# Side-chain changes in a minibinder modelled against a DjlA domain-containing protein

The target was a co-chaperone DjlA N-terminal domain-containing protein from unclassified Betaproteobacteria.

Target sequence: MKNQLFRGRSPHKRATLSGRVSLYRIALCCRAAPGLGCGSRAKLVLLELESNPAVAEAWLNRSGTLLAVAGKITYPRSAFLQPLLDRHGLAGKAVRGEERARALEGFLSGAGWYRGTEVDRLSEKEAEIIAARLVRRLRARLPLCDEKVEALRSAFARVCAHELVQHPAKPEKARRERIACEILEAGRRHLDAKEMAVLQEVAAVGYRPLRGDE

Starting binder sequence: SDADAPGESREEKIERLEQALQFREIILKWAQQREKAKGPEAARAFLRQFGLEGDVEALKRRIAEIRRRLAALQ

Computed backbone of the complex, before any changes:
């Protein structure tokens, strides 16, 4: 056990040591960057949970498979969590028994969890990953110099981050379509018509990893 | 560390005790590993980091007490 897991940087401070943690299996995985955490999708859920007077802290693991809700003075009751999850379009199931024990042990160890205060920074990191992926795919097909690659990467990261941070409630399909449109607009500032045709093909594939090597 | 809450149902009490038990069982496992590796003073220091007073044996006694309370409710 690393000493760092028991210090103030851990998301599992003494407030969570009350033993009043509800654990739920959910599906909030980031499709563009699995294992990062999905700041845009998580933002409204985590903020609403922490606005509840009975909730001290709400956390998601980076894989997006578990939600942890730490209560305050009163024990948080599962009955309030299910309607909240339903409003956000999330199927959730309370974990119990040995599955809960394993999930709780992971939560207490501290690694790989995030809270509502981190969601915008996670969205910015996701945008950088998407931008780097798009530029890498573009450079595989076009002879782009380093300066143009960096200008494109920076512009793509900026438009992705804006959409992910500013529009957390937008349906994923609409968000993806807007990002694709803004990628093409940004590309026109740096690419000629032939190069733009390549970017259009690259953007049409989407920004999810295509294989495990990405 | 908890007296019963006002208005707490039997089912709520069971859930609270089960959660308290699971927490303490995890910490006991880690404390025993620490005690084996670095001795009883290191284990006591480790327990204090989790807000638990006493030593590994005190934690074992608390776990047994929670188990007895759960058995009486079931």
């Amino acid at each position: 056990m690393k000493n760092q897991l028991f210090r103030g940087r851990s998301p599992h401070k003494r407030a969570t040591l009350s033993g009043r943690v509800s654990l739920y299996r959910i599906a909030l995985c980031c499709r563009a960057a699995p294992g990062l955490g999905c700041g845009s999708r998580a933002k409204l859920v985590l903020l609403e949970l922490e606005s509840n007077p009975a909730v001290a802290e709400a956390w998601l693991n980076r894989s997006g498979t578990l939600l942890a809700v730490a209560g305050k003075i009163t024990y948080p009751r599962s009955a309030f969590l299910q309607p909240l999850l339903d409003r956000h379009g999330l199927a959730g199931k309370a974990v119990r028994g040995e599955e809960r024990a394993r999930a709780l042990e992971g939560f207490l160890s501290g690694a790989g969890w995030y809270r509502g205060t981190e969601v915008d920074r996670l969205s910015e990191k996701e945008a950088e990953i998407i931008a780097a992926r798009l530029v890498r795919r573009l450079r595989a097909r076009l002879p782009l110099c380093d300066e143009k690659v960096e200008a494109l990467r920076s512009a793509f990261a900026r438009v992705c981050a804006h959409e992910l941070v500013q529009h957390p409630a937008k349906p994923e399909k609409a968000r993806r379509e807007r990002i694709a449109c803004e990628i093409l607009e940004a590309g026109r500032r740096h690419l000629d018509a032939k190069e733009m045709a390549v970017l259009q093909e690259v953007a049409a594939v989407g920004y999810r990893p295509l294989r495990g090597d990405e | 560390s908890d007296a019963d809450a006002p208005g707490e149902s039997r089912e709520e009490k069971i859930e609270r005790l089960e959660q308290a038990l699971q927490f303490r069982e995890i910490i006991l496992k880690w404390a025993q590993q620490r005690e084996k590796a670095k001795g009883p003073e290191a284990a006591r220091a480790f327990l204090r980091q989790f807000g638990l007073e006493g030593d590994v044996e005190a934690l074992k006694r608390r776990i047994a007490e929670i188990r007895r309370r759960l058995a009486a409710l079931q």

All structures and binding outcomes here were computed, not measured.

## The first helix and its surroundings

In round 1, swapping in Q22N was predicted to leave the binder much weaker. Q22, in the binder's first helix, had hydrogen-bonded to target R100 and the backbone of G97 while resting against A101. The variant could not be placed reliably. Asparagine keeps the amide but is one methylene shorter, so it may have fallen short of these partners.

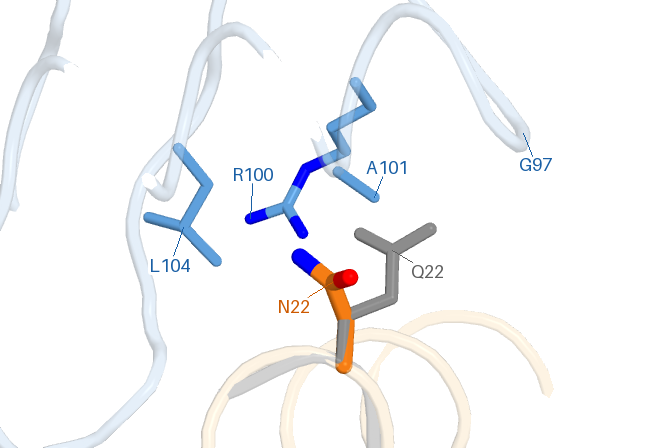
Q22N overlaid on the earlier pose near G97, R100 and A101, with the old side chain gray, the new one orange and target residues blue. Each close-up shows one of several predicted models, with close polar atoms joined by dashes; only those that persist from model to model count as bonds in the text.

In round 2, predicted binding deteriorated sharply after Q22R, again with no dependable pose. Arginine has ample reach, but would put a positive charge beside target R100 and cannot accept a hydrogen bond through its side chain. Both the length and the chemistry of glutamine appeared to matter.

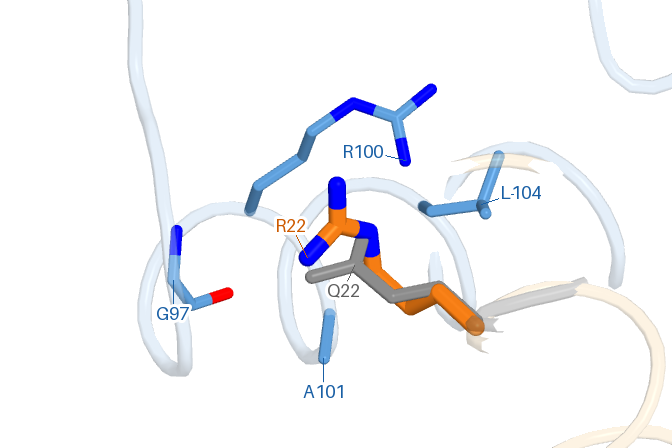
Q22R overlaid on the earlier pose near target G97, R100 and A101.

In round 3, the binder bearing E12Y, I26K and Q49L fell far short of the working design, still the starting sequence, in the prediction. In the first helix, E12 had formed a salt bridge with target R77, and I26 had lain against L104, E105 and L108. Q49, in the second helix, had no persistent contact. No clear pose emerged; losing the salt bridge or placing a charge among leucines could each have contributed.

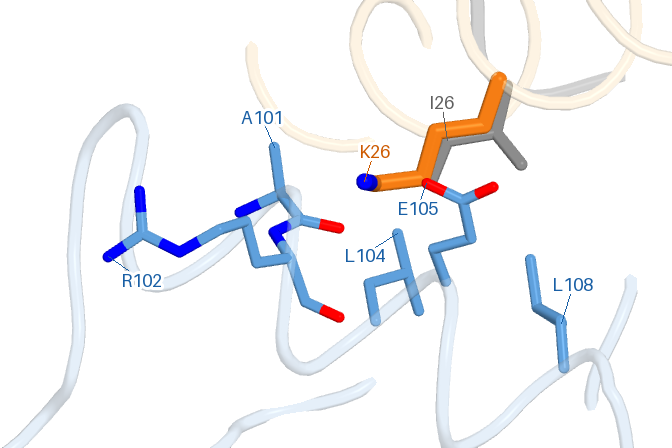
I26K overlaid on the earlier pose near target L104, E105 and L108.

In round 4, the F23I, I26E and F50G variant had a much weaker modelled hold on the target. Binder F23 and I26 had both covered target L108, whereas F50, in the second helix, had no lasting contact. The complex was too uncertain to interpret. Glutamate would seem ill suited to the leucines and to target E105, and glycine can destabilize a helix, but these effects were not separated.

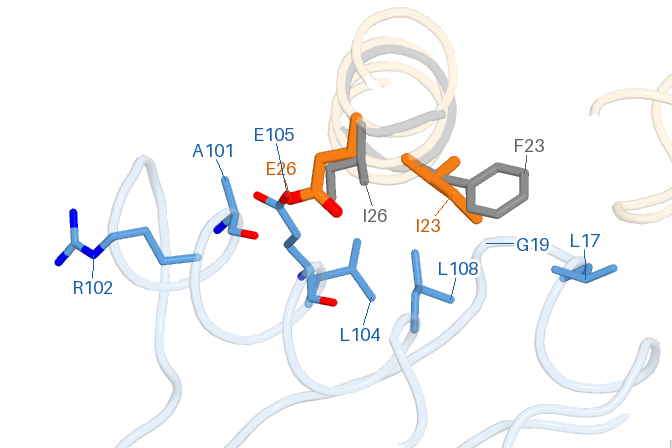
I26E and F23I overlaid on the earlier pose near target L104, E105 and L108.

In round 5, compared with the working design, the binder carrying E12K showed a large loss of predicted affinity. No reliable pose was found. This single mutation replaced the acidic partner of target R77 with a positive side chain, presumably turning attraction into repulsion.

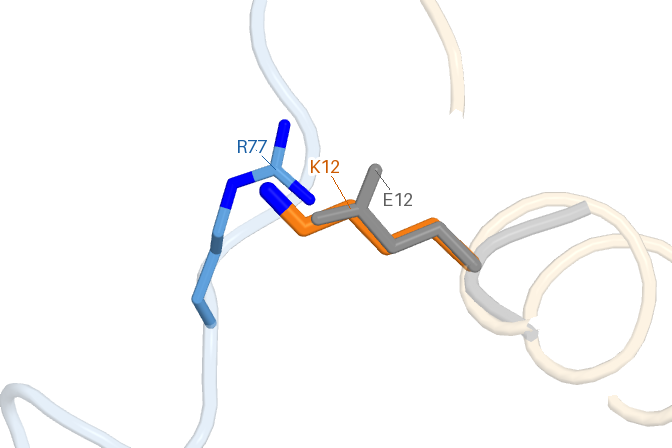
E12K overlaid on the earlier pose beside target R77.

In round 6, introducing Q19V, K29E and Q49L was expected to make a far weaker binder. In the first helix, Q19 had rested on target Y75 and R100, and K29 had paired with E105. The variant's placement was uncertain. Valine offers no polar group and glutamate would face a like charge, although neither could be singled out as the cause.

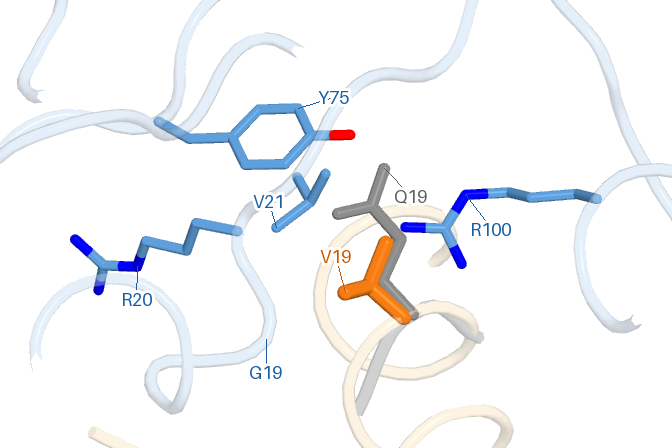
Q19V overlaid on the earlier pose near target G19, Y75 and R100.

In round 7, computed binding dropped steeply after F23W. The binder's phenylalanine had sat against target L108, and the tryptophan variant yielded no trustworthy pose. Since both residues are aromatic, the larger ring system may simply not have fitted.

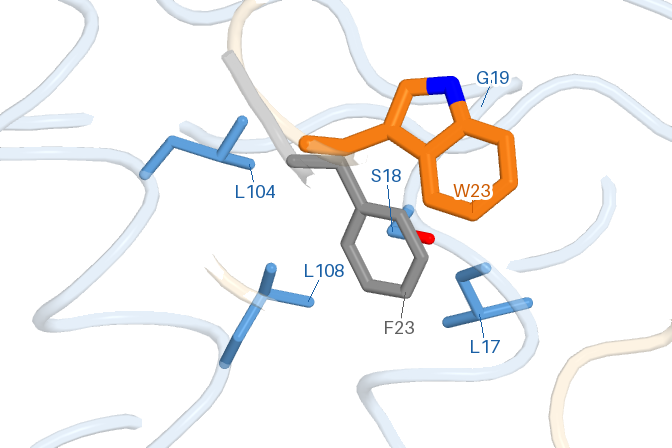
F23W with target L17, G19, L104 and L108.

## The second helix and accompanying positions

In round 8, the binder bearing E12D, Q49M and F50L was predicted to underperform the working design. Aspartate kept the charge that had paired with target R77, but on a shorter side chain. The two second-helix residues had made no consistent contacts, and without a convincing pose the loss could not be assigned.

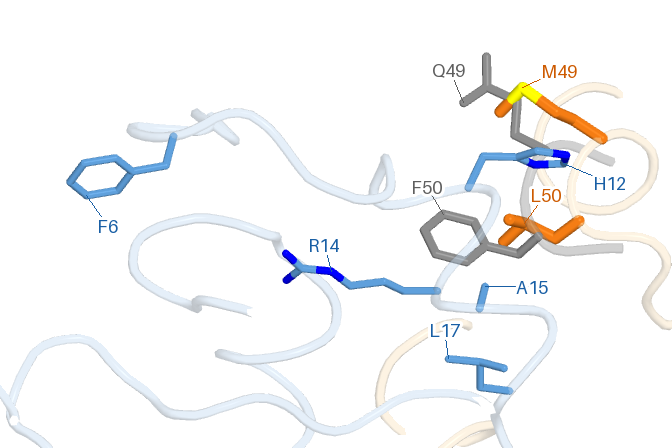
F50L and Q49M with target F6, H12, R14 and A15.

In round 9, the F50Q variant had a weaker predicted hold on the target. Binder F50 had no stable target contact to lose, and the variant was not placed with confidence, so the contacts did not explain the result.

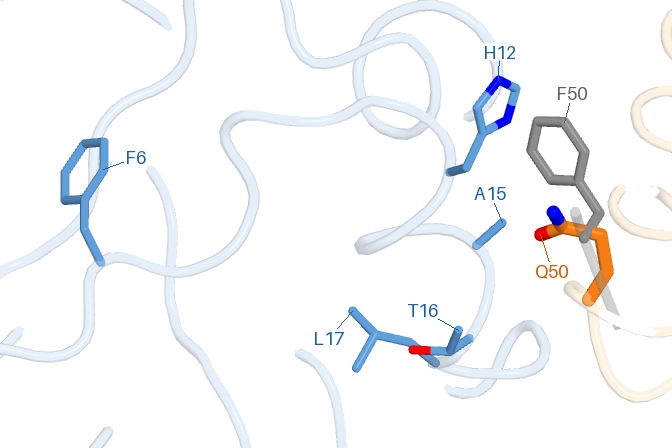
F50Q with target F6, H12, A15 and L17.

In round 10, the binder carrying Q49N showed essentially the same predicted affinity as the working design. Neither amide engaged the target persistently, which was consistent with the shortening being tolerated. Elsewhere, binder R16 came close to the like-charged target R77. The mutation was not retained.

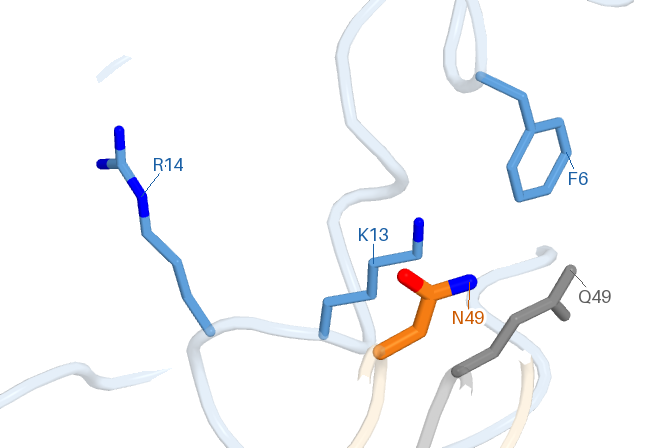
Q49N with target F6, K13 and R14.

In round 11, swapping in F50R was predicted to make the binder much stronger. Where phenylalanine had made no regular contact, arginine lay against target A15 and hydrogen-bonded to the backbone of L108. Binder Q19 also gained a hydrogen bond to the backbone of target G19. A long side chain ending in hydrogen-bond donors apparently gave the second helix an anchor of its own. This variant became the working design.

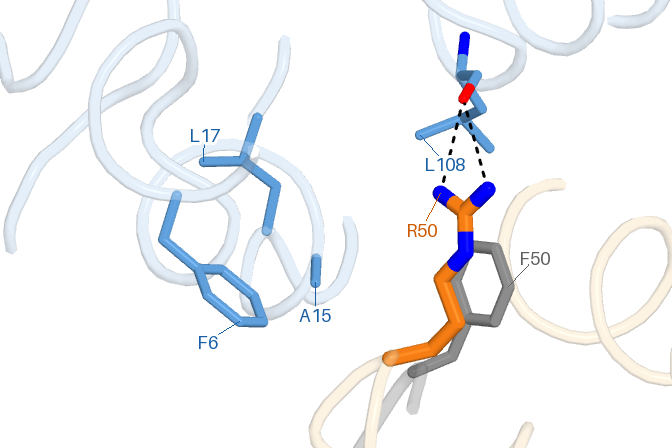
F50R with target F6, A15, L17 and L108.

In round 12, modelled binding deteriorated greatly after F23Y, K29Q and R50F. Binder F23 had by then been nestled against target L17, S18, G19 and L108. The mutations added a hydroxyl there, removed the charge paired with target E105 and undid the arginine anchor. No dependable pose remained, and their individual costs were unknown.

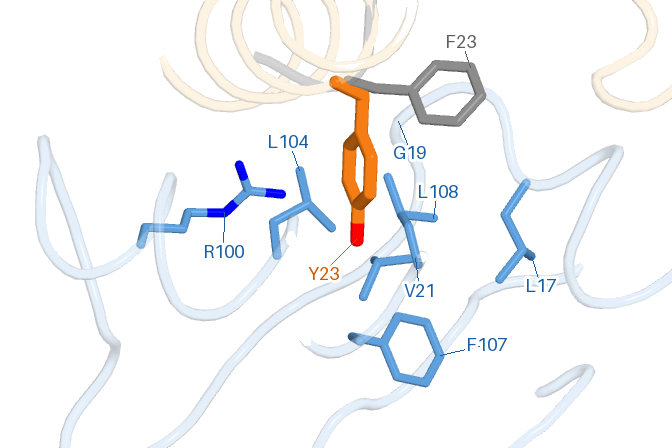
F23Y overlaid on the earlier pose near target L17, G19 and L108.

In round 13, the binder bearing R50V performed far below the working design in the prediction. Valine touched target H12 and A15 but could not supply the side-chain hydrogen bond to the L108 backbone. The pose shifted, bringing binder F23 onto target A15 and binder Q49 onto target H12. These nonpolar contacts did not appear to replace arginine's reach and polar tip.

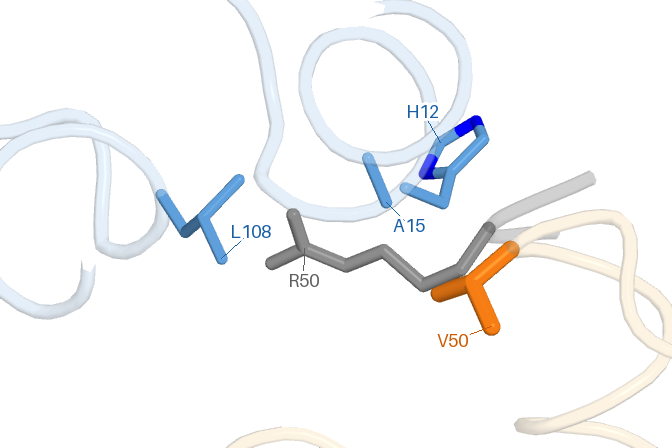
R50V with target H12, A15 and L108.

## The polar network and adjoining positions

In round 14, the E12Q, Q19W and F23M variant was computed to hold the target much more weakly. Binder Q19 had been hydrogen-bonding to target R100 and the backbones of G19 and V21, a network that a bulky indole was unlikely to reproduce. The charge facing target R77 and the ring against L108 were also removed. The pose was unresolved, and no one mutation could be blamed.

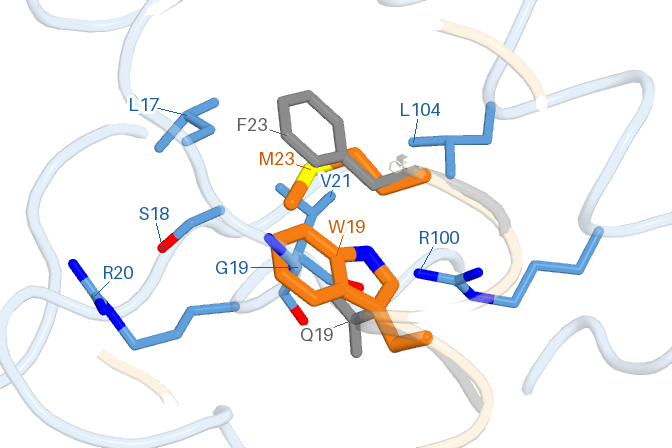
Q19W and F23M overlaid on the earlier pose near target G19, V21 and R100.

In round 15, compared with the working design, the binder carrying A5P, Q19N and E41D showed a gain in predicted affinity. N19 preserved the hydrogen bonds to target G19, V21 and R100 and still rested on Y75 and R100, though no longer on G19 and V21. In the binder's N-terminal loop, P5 grazed target T74 and R77, where alanine had made no lasting contact. Position 41, in the second helix, stayed out of steady contact. The shorter amide evidently sufficed, but the contacts did not reveal the source of the gain. All three mutations were carried forward.

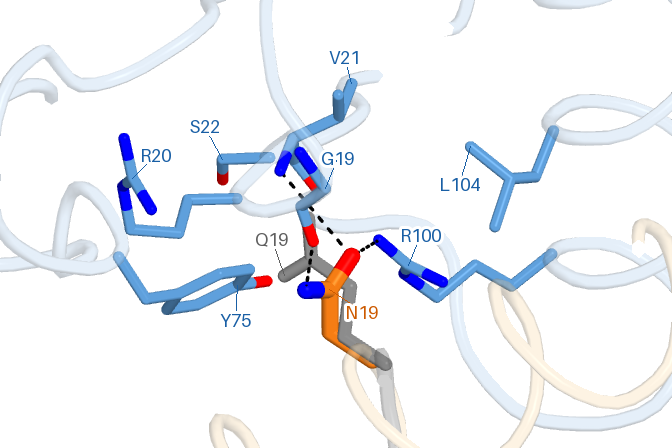
Q19N with target G19, V21, Y75 and R100.

In round 16, substituting E15Q was expected to leave a much weaker binder. E15, in the binder's first helix, had hydrogen-bonded to target Y75 and lain against Y75 and R96. The variant adopted a different pose, in which Q15 only brushed target T117. As the two side chains are nearly the same size, the carboxylate probably mattered, both as an acceptor for tyrosine and as a charge near arginine.

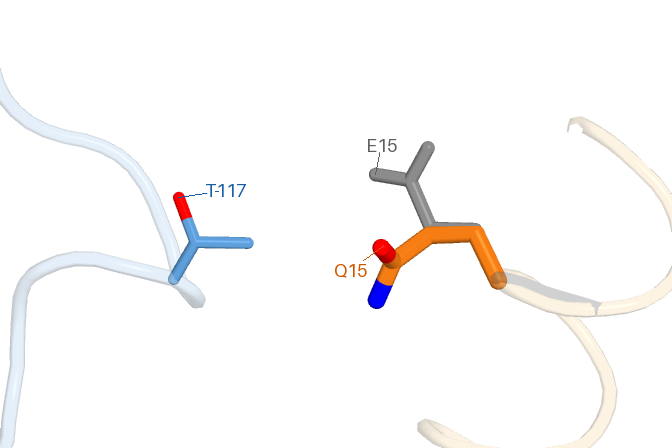
E15Q near target T117, with the old binder overlaid on the new pose.

In round 17, predicted binding fell substantially after F23S, Q49H and R50Q. S23 hydrogen-bonded to target R100 in place of the ring's contacts with G19 and L108. H49 only skimmed target H12, R14 and A15, whereas the Q49 backbone had bonded to T16. Q50 leaned on target L108, giving up the contacts with H12 and A15 that arginine made in this working design. Despite new contacts from binder N19, I26 and I27, E12 lost its packing on target R77, E15 its packing on Y75, and N19 its bond to G19. The combination seemed to disturb the whole interface.

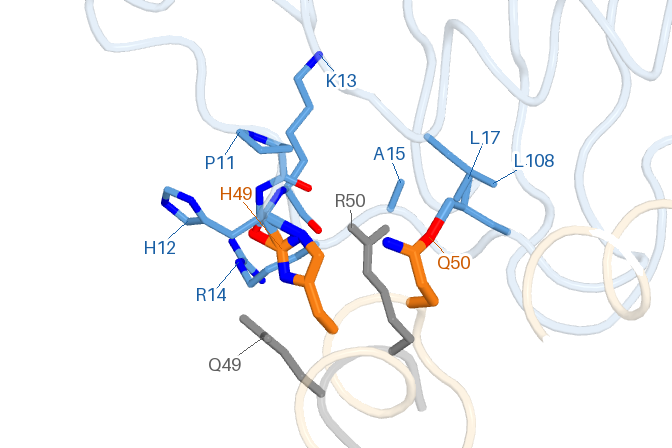
R50Q and Q49H with target H12, R14, A15 and L108.

In round 18, the binder bearing Q22Y, F46Y and R50L was predicted to underperform the working design by a wide margin. It moved to another surface, with Y22 against target K173, R176 and E177. Y46, at a second-helix position previously without steady contact, hydrogen-bonded to target R188, while L50 lay on R188 and bonded through its backbone to Q200. Removing the polar anchors Q22 and R50 together may have released the original site.

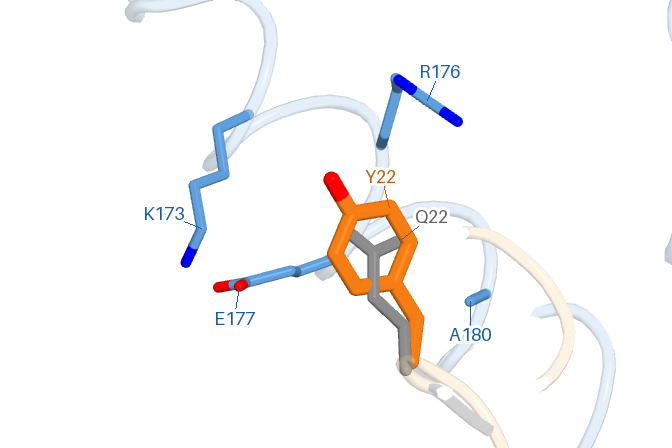
Q22Y near target K173, R176 and E177, with the old binder overlaid on the new pose.

## What the predictions favored

The best design came from round 15 and carried A5P, Q19N, E41D and F50R. Its interface was modelled with confidence, and its predicted binding far exceeded that of the starting sequence.

Final binder sequence: SDADPPGESREEKIERLENALQFREIILKWAQQREKAKGPDAARAFLRQRGLEGDVEALKRRIAEIRRRLAALQ

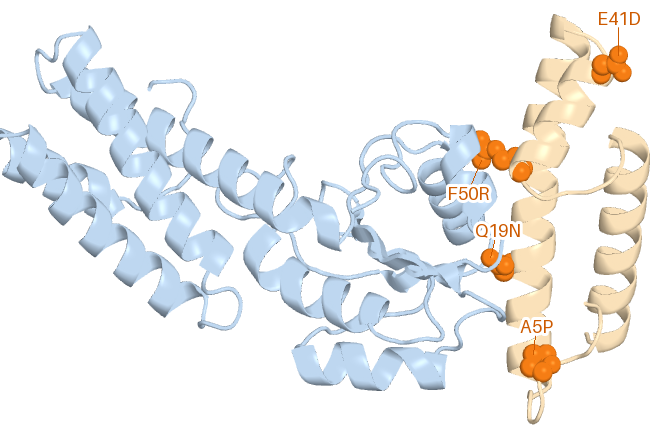
The final complex, with the target pale blue, the binder pale orange and side chains that differ from the start as orange spheres.

The predictions favored a first helix that matched the target's chemistry along its length. At one end, glutamates at binder positions 12 and 15 met target R77 and Y75, with binder R16 also resting on Y75. In the middle, an amide at position 19 bonded to target R100 and the G19 and V21 backbones, and glutamine at 22 bridged G97 and R100. Further along, binder F23, I26 and W30 covered the patch around target L108, while K29 and W30 engaged E105. The roles of binder positions 16, 26, 29 and 30 rested on contacts or combined mutations alone. On the second helix, arginine at 50, next to target H12 and A15, gave the only isolated gain.

The models argued against reversing the charge at binder position 12, neutralizing it at 15, replacing glutamine 22 with a shorter or positive residue, enlarging phenylalanine 23, or trading arginine 50 for a short nonpolar side chain.